Substitutions in a minibinder against a Microcoleus plasmid mobilization protein

The target is a plasmid mobilization protein from an unclassified Microcoleus, possibly one domain of it.

Target: MPRQLHRTETYLLRLTPQEKETWTSMAISARLTIAELIRKRMAGCHIKTITRINFQVHLLLGEITQNLLQISQNLDQIDYQNASQIDSIVKTIDKIRLQLLSTDTTD

Starting binder: MSEKEIEEIIRKLRRVARLLREYKKLLKKADSKDRKELVELAIELIKPVIEINLEIFKKIEKE

Computed backbone of the complex, before any changes:
Amino acid sequence: MPRQLHRTETYLLRLTPQEKETWTSMAISARLTIAELIRKRMAGCHIKTITRINFQVHLLLGEITQNLLQISQNLDQIDYQNASQIDSIVKTIDKIRLQLLSTDTTD
Amino acid sequence: MSEKEIEEIIRKLRRVARLLREYKKLLKKADSKDRKELVELAIELIKPVIEINLEIFKKIEKE
């Protein structure tokens, strides 16, 4: 008795004509149905869940550094010392952003 | 660390991002005698950023 999963759920995916033609050609070349092609791609697609969370933190820190740099630029005309402190913090944040992305590359 | 702790960090970062966007609006209107108050507010916004950075560094070092 196979432990085969019964597929009872449906999801409608809208495609451009070019996407449909491309995916159909790929499926034919691989001797798969479109559904089989999609399933094989998802099975072989390693979505880095930990990396996705790290990437989300990376994006948020990027927004923060952009805002801090704008604040530093405008503050530089008012208070150079505090602008310099903000620039230093931006550098520290950028170091963290790089570490968040590079932990998945084991090279 | 747990996914729950990472979600809390994301929540804190989103709050800081909103506060920094509001501070930018104040800085564009920066006029006259509000200079010292703007500097003090910037420092108060930076403190939670430093704390969040330290939390993230600790988690990265454990990995």

All structures and effects of sequence changes here were inferred by computation, not measured.

The first variant was A42L+I46L, in the binder's second helix, where the original contacts were uncertain because the starting design had no reliable placement. Given this pair, the binder was predicted to bind better, and it became the incumbent. L42 lay against target I71, and L46 against target Q85, I86 and I89. The leucines probably gave the helix a hydrophobic foothold.

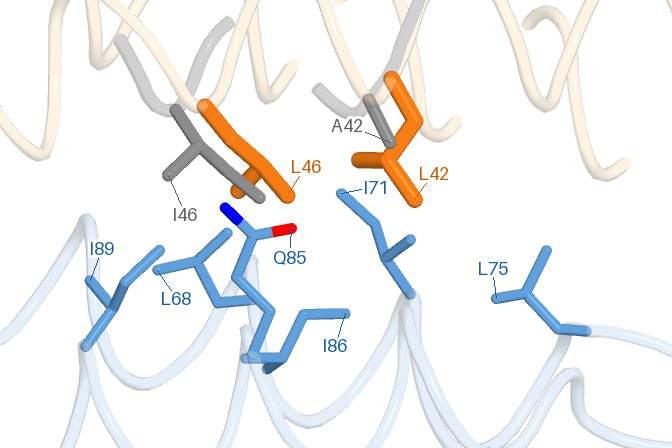
A42L and I46L near target I71, Q85, I86 and I89, with old side chains gray, new ones orange and target residues blue. These views use one predicted model apiece and draw its polar contacts as dashes; the text counts only contacts that most of the models share.

I43E changed a second-helix residue that only grazed target N82. Predicted binding came out stronger than the incumbent's, and E43 was kept. It still only grazed N82, so its own contacts did not explain the gain, though binder V39 now reached target D79.

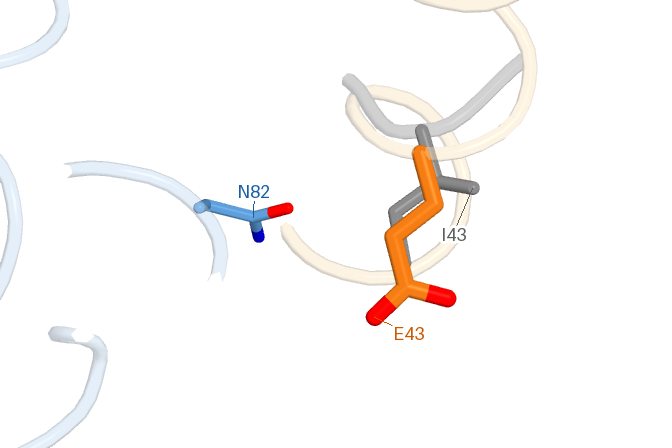
I43E beside target N82.

Next came A17K+V39N+E43K+I60L. First-helix A17 had brushed target E63, I64 and N67. In the second helix, V39 had touched target D79, E43 had grazed N82, and I60 had met Q99 and L100. By the model's reckoning this was a stronger binder, and all four were carried forward. K17 formed a salt bridge with target E63, while N39 hydrogen-bonded to D79 and N82. Polar partners plausibly suited these spots, but no single substitution could be credited.

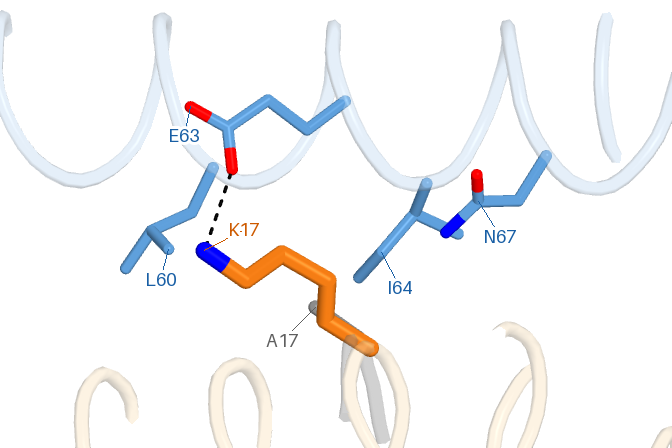
A17K near target L60, E63, I64 and N67.

L20V+L42A+V49I altered first-helix L20, which rested on target N67, L68 and I71; L42, on I71, L75 and N82; and second-helix V49, which skimmed I64 and I89. The predicted interaction was badly undermined, leaving no reliable placement. Shortening both leucines probably stripped away the packing around target I71.

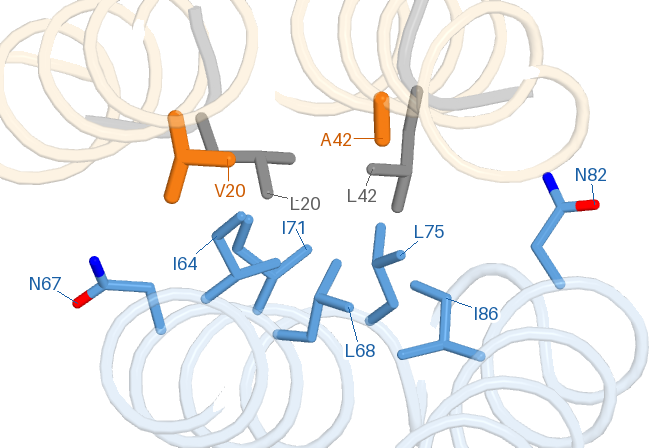
L20V and L42A near target L68, I71 and L75.

In R14P+K24V+L27A+R35L, the first three positions were in the first helix. R14 had touched target L60, K24 had hydrogen-bonded to N67 and Q70, and L27 had covered I71 and N74. Second-helix R35 had bonded to the backbone of target N74. The modelled association seemed to deteriorate. Those hydrogen bonds vanished, A27 hardly reached the target, and proline may have strained the helix.

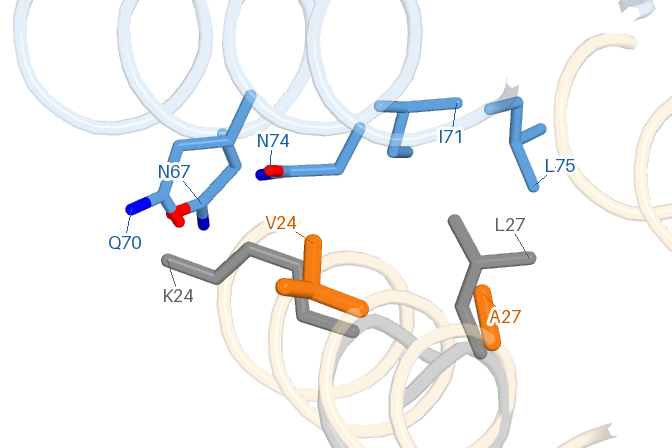
K24V and L27A near target N67, Q70, I71 and N74.

K17L+L42A+I50T replaced the lysine paired with target E63, the leucine on I71, and a second-helix isoleucine lying on Q85 and I89. Predicted binding went down. L17 settled on target E63 and I64, and binder R21 took over the salt bridge. A42 and T50 made only glancing contacts, suggesting that thinner second-helix packing was the cost.

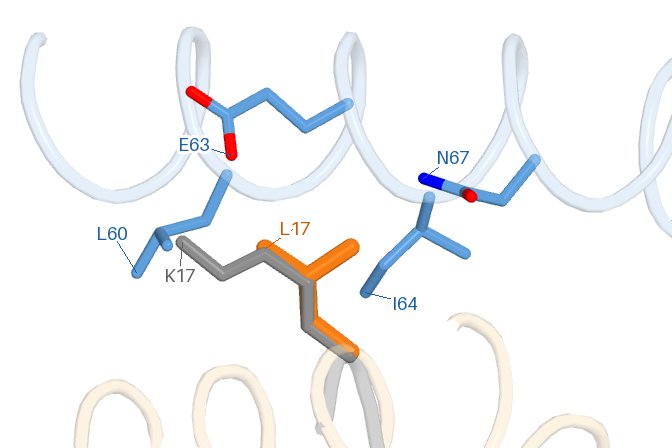
K17L near target E63 and I64.

E3A+L13G+N39Q changed two first-helix residues, E3 grazing target I53 and L13 sitting on L60, L61 and I64, along with N39, the partner of D79. With these, the binder was expected to bind about as before, so the incumbent stayed. G13 lost most of the leucine's packing, and Q39 kept a backbone bond to target N82 but lost the bond to D79. The contacts did not explain this tolerance.

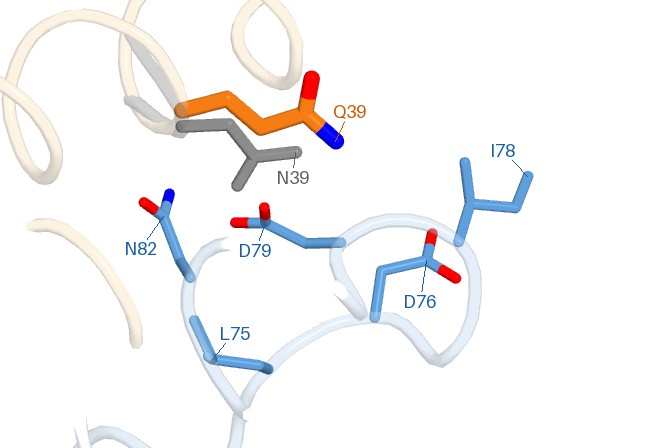
N39Q near target D79 and N82.

I6F+V16K+N39T involved first-helix I6, on target I50 and I53, and V16, on I64, plus N39 again. Computed binding came out about equal, and nothing was adopted. F6 covered target I53 and V57, K16 scarcely met I64, and T39 preserved the bonds to D79 and N82. Small gains and losses may have cancelled.

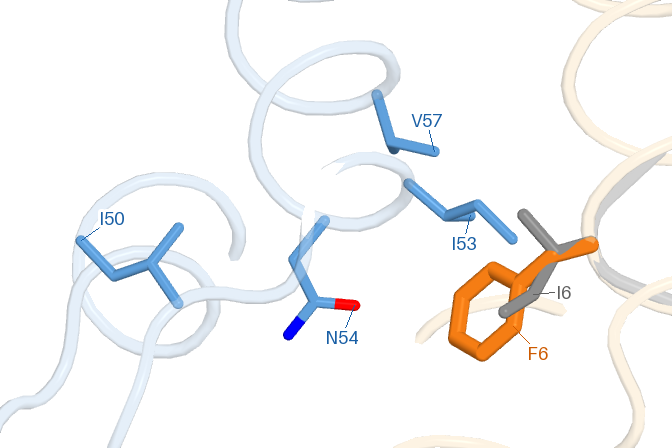
I6F near target I50, I53 and V57.

S32P fell early in the second helix, where serine had no consistent target contact. The model rated it as good as the incumbent, which remained. Proline made no lasting contact either, and is often tolerated at the start of a helix.

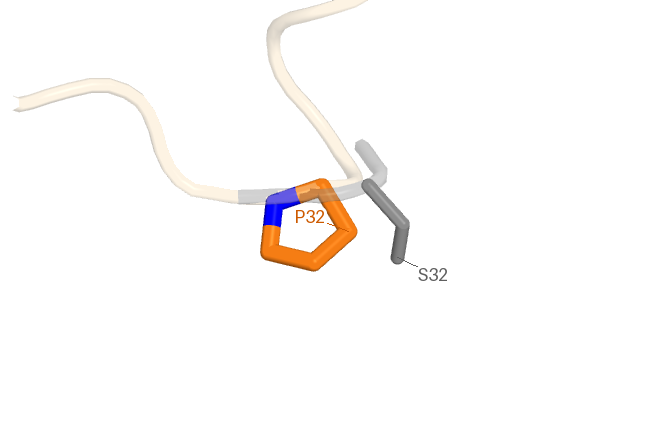
S32P, with no target residue close enough to draw.

I10Q+L13F+L27Q+L60M changed first-helix I10, which lay on target Q56, V57 and L60, together with L13 on L61 and its neighbours, L27 on I71, and binder L60 on target L100. The predicted interaction was severely weakened. Q10 nearly lost contact, F13 no longer reached target L61, and Q27 left I71. Polar glutamines probably made poor covers for these hydrophobic patches.

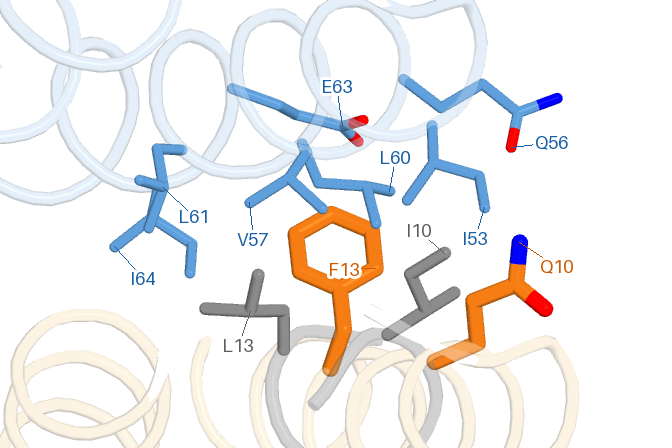
I10Q and L13F near target V57, L60, L61 and I64.

L46F enlarged the residue on target Q85, I86 and I89. The modelled association seemed to hold, and leucine was retained. The ring kept those contacts and added target N82, so the site apparently had room for a larger hydrophobic group without rewarding it.

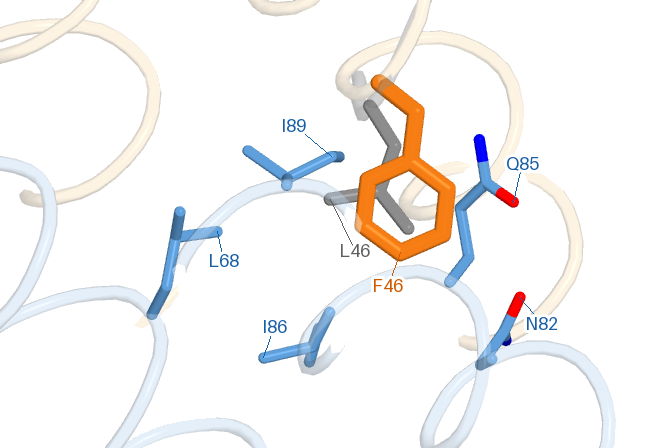
L46F near target N82, Q85, I86 and I89.

L20Y+K24M+L27A+N53Y replaced three residues surrounding target I71, plus second-helix N53, which touched T92 and I96. Predicted binding fell sharply. Y53 added target I89 and I93, but Y20 lost L68, M24 could not replace lysine's hydrogen bonds, and A27 lost steady contact. The first-helix losses probably outweighed any benefit from Y53.

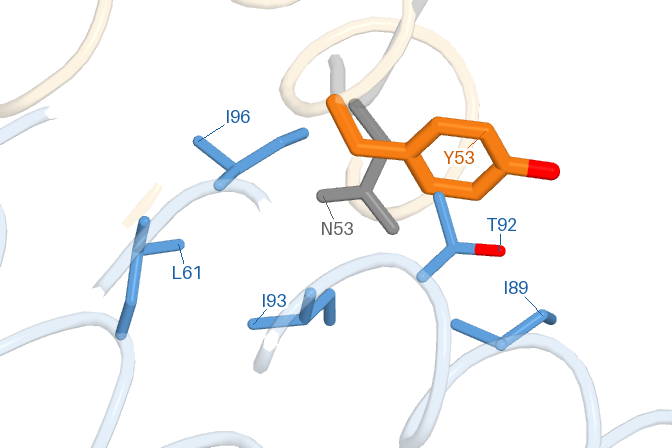
N53Y near target I89, T92, I93 and I96.

L13V shortened the side chain on target L60, L61 and I64. Given valine, the binder was predicted to bind worse. V13 touched the same residues, so contacts offered no explanation. Since glycine had been tolerated alongside other changes, size alone was an unlikely cause; valine's branching near the backbone may have fitted poorly.

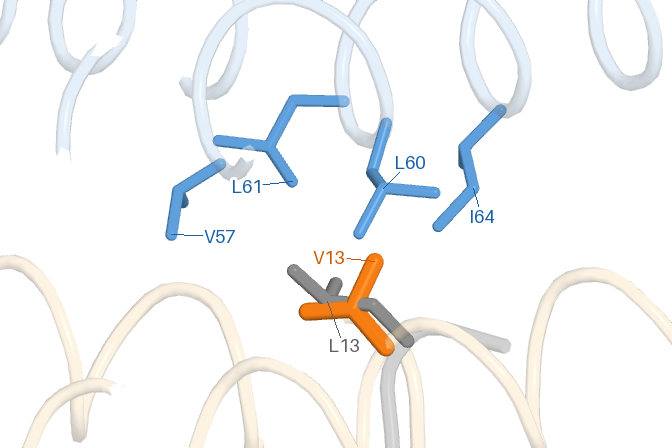
L13V near target L60, L61 and I64.

K17R+L27Y+L46K changed the partners of target E63, of I71 and N74, and of Q85, I86 and I89, respectively. Computed binding came out far weaker. R17 kept the salt bridge. Y27 bonded to the backbone of target N74 but left I71, while K46 bonded to N82 and Q85 but left I86. The new hydrogen bonds probably could not repay lost packing and a charge placed against a hydrophobic patch.

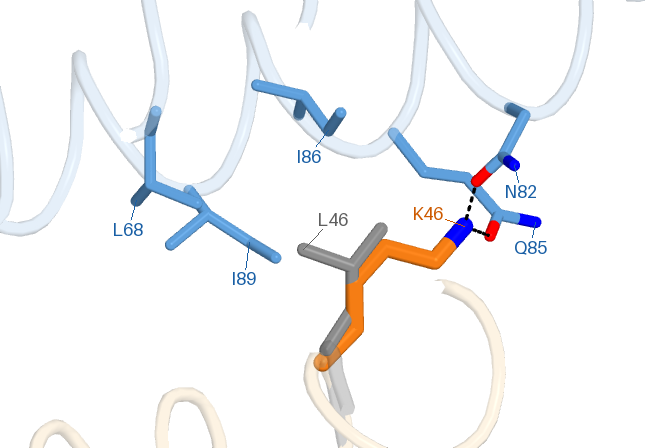
L46K near target N82, Q85, I86 and I89.

I10V+K17L+L20A+N39I altered residues contacting target V57, E63, L68 and D79, respectively. By the model's reckoning it was a weaker binder. V10 lost target V57, A20 only skimmed N67 and I71, and I39 made no hydrogen bonds. L17 again met target I64, with binder R21 bridging to E63. The smaller side chains at 10 and 20 were plausible causes.

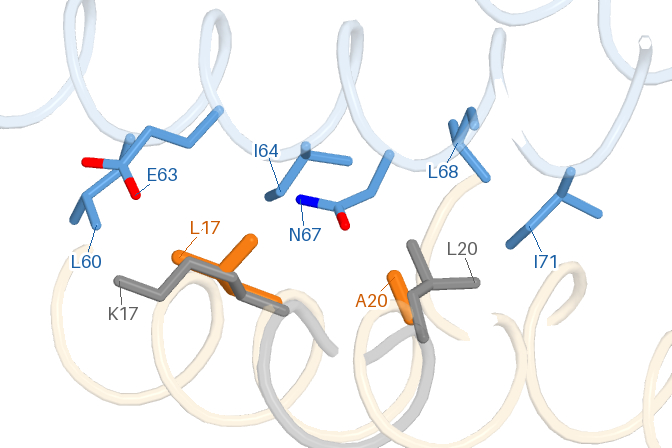
K17L and L20A near target E63, I64, N67 and I71.

K24R swapped the residue hydrogen-bonded to target N67 and Q70. The predicted interaction was undisturbed, and lysine stayed. Arginine, another long hydrogen-bond donor, kept both bonds and the packing on target I71.

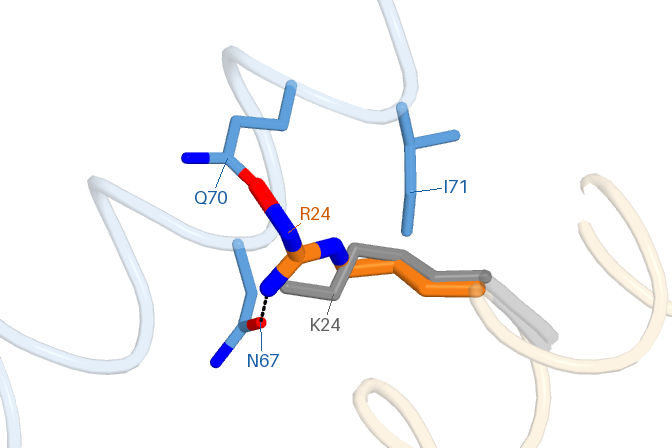
K24R near target N67, Q70 and I71.

I6M+K17L+Y23F lay wholly in the first helix, where I6 touched target I50 and I53, K17 paired with E63, and Y23 rested on I71. The modelled association seemed to improve, making this the incumbent. M6 spanned target I53, N54 and V57, and F23 stayed on I71. L17 packed on target I64 while binder R21 bridged to E63, possibly adding hydrophobic contact without sacrificing the charge pair. The earlier losses with K17L may thus have come from its companions, though it was never tested alone.

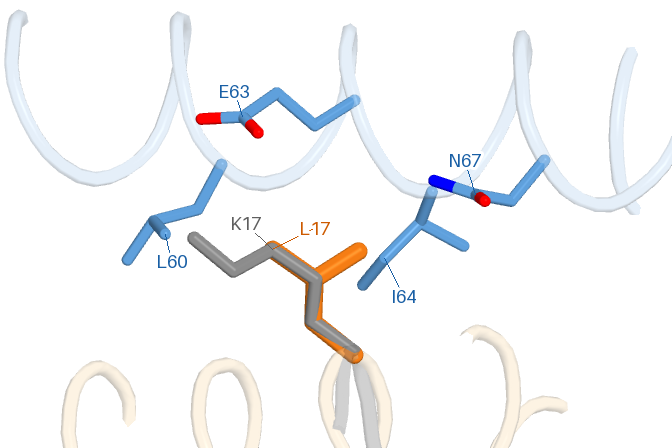
K17L near target L60, E63 and I64.

R14K+L42F+K43L+I50V changed R14 on target L60, L42 on I71, I78 and N82, K43 grazing Q81 and N82, and binder I50 on target I89. Predicted binding went down. F42 reached target L68, L75 and I86, but binder L38 lost target L75, and N39 lost I78 and its bond to the D79 backbone. The ring may have displaced that target loop.

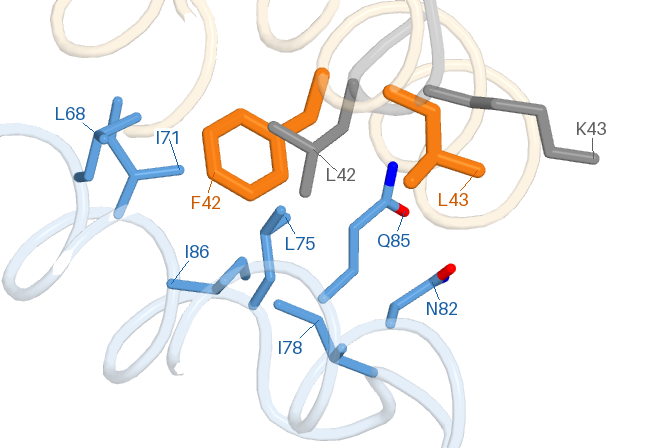
L42F and K43L near target I71, L75, I78 and N82.

The best design overall was therefore the I6M+K17L+Y23F incumbent, with a confident modelled interface and far better predicted binding than the start. In total it carried I6M, A17L, Y23F, V39N, A42L, I43K, I46L and I60L.

Final binder: MSEKEMEEIIRKLRRVLRLLREFKKLLKKADSKDRKELNELLKELLKPVIEINLEIFKKLEKE

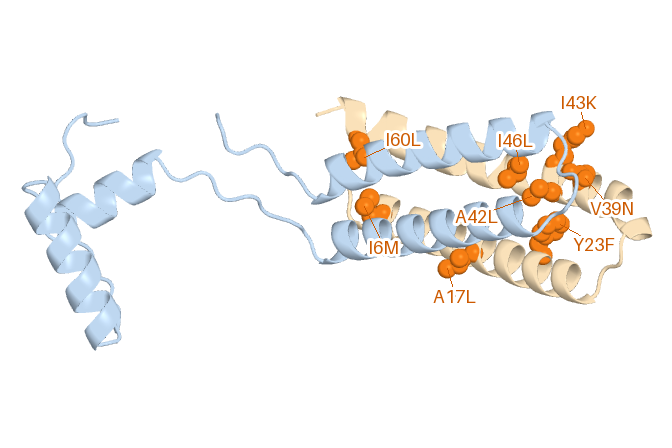
The final complex, with the target pale blue, the binder pale orange and side chains differing from the start as orange spheres.

The predictions favored hydrophobic coverage along both binder helices: I10 and L13 over target V57 to I64, L20, F23, L27 and L42 around L68, I71 and L75, and leucine or phenylalanine at 46 on I86 and I89. Methionine at 6 and leucine at 17 accompanied the last gain. Along the polar edge, they favored a positive binder residue near target E63, lysine or arginine at 24 for N67 and Q70, and a polar residue at 39 near D79 and N82.

They disfavored valine at 13 and, with less certainty because these came in combinations, shrinking 20, 27 or 42, bulky rings at 20, 27 or 42, and polar or charged side chains at 10, 27 or 46.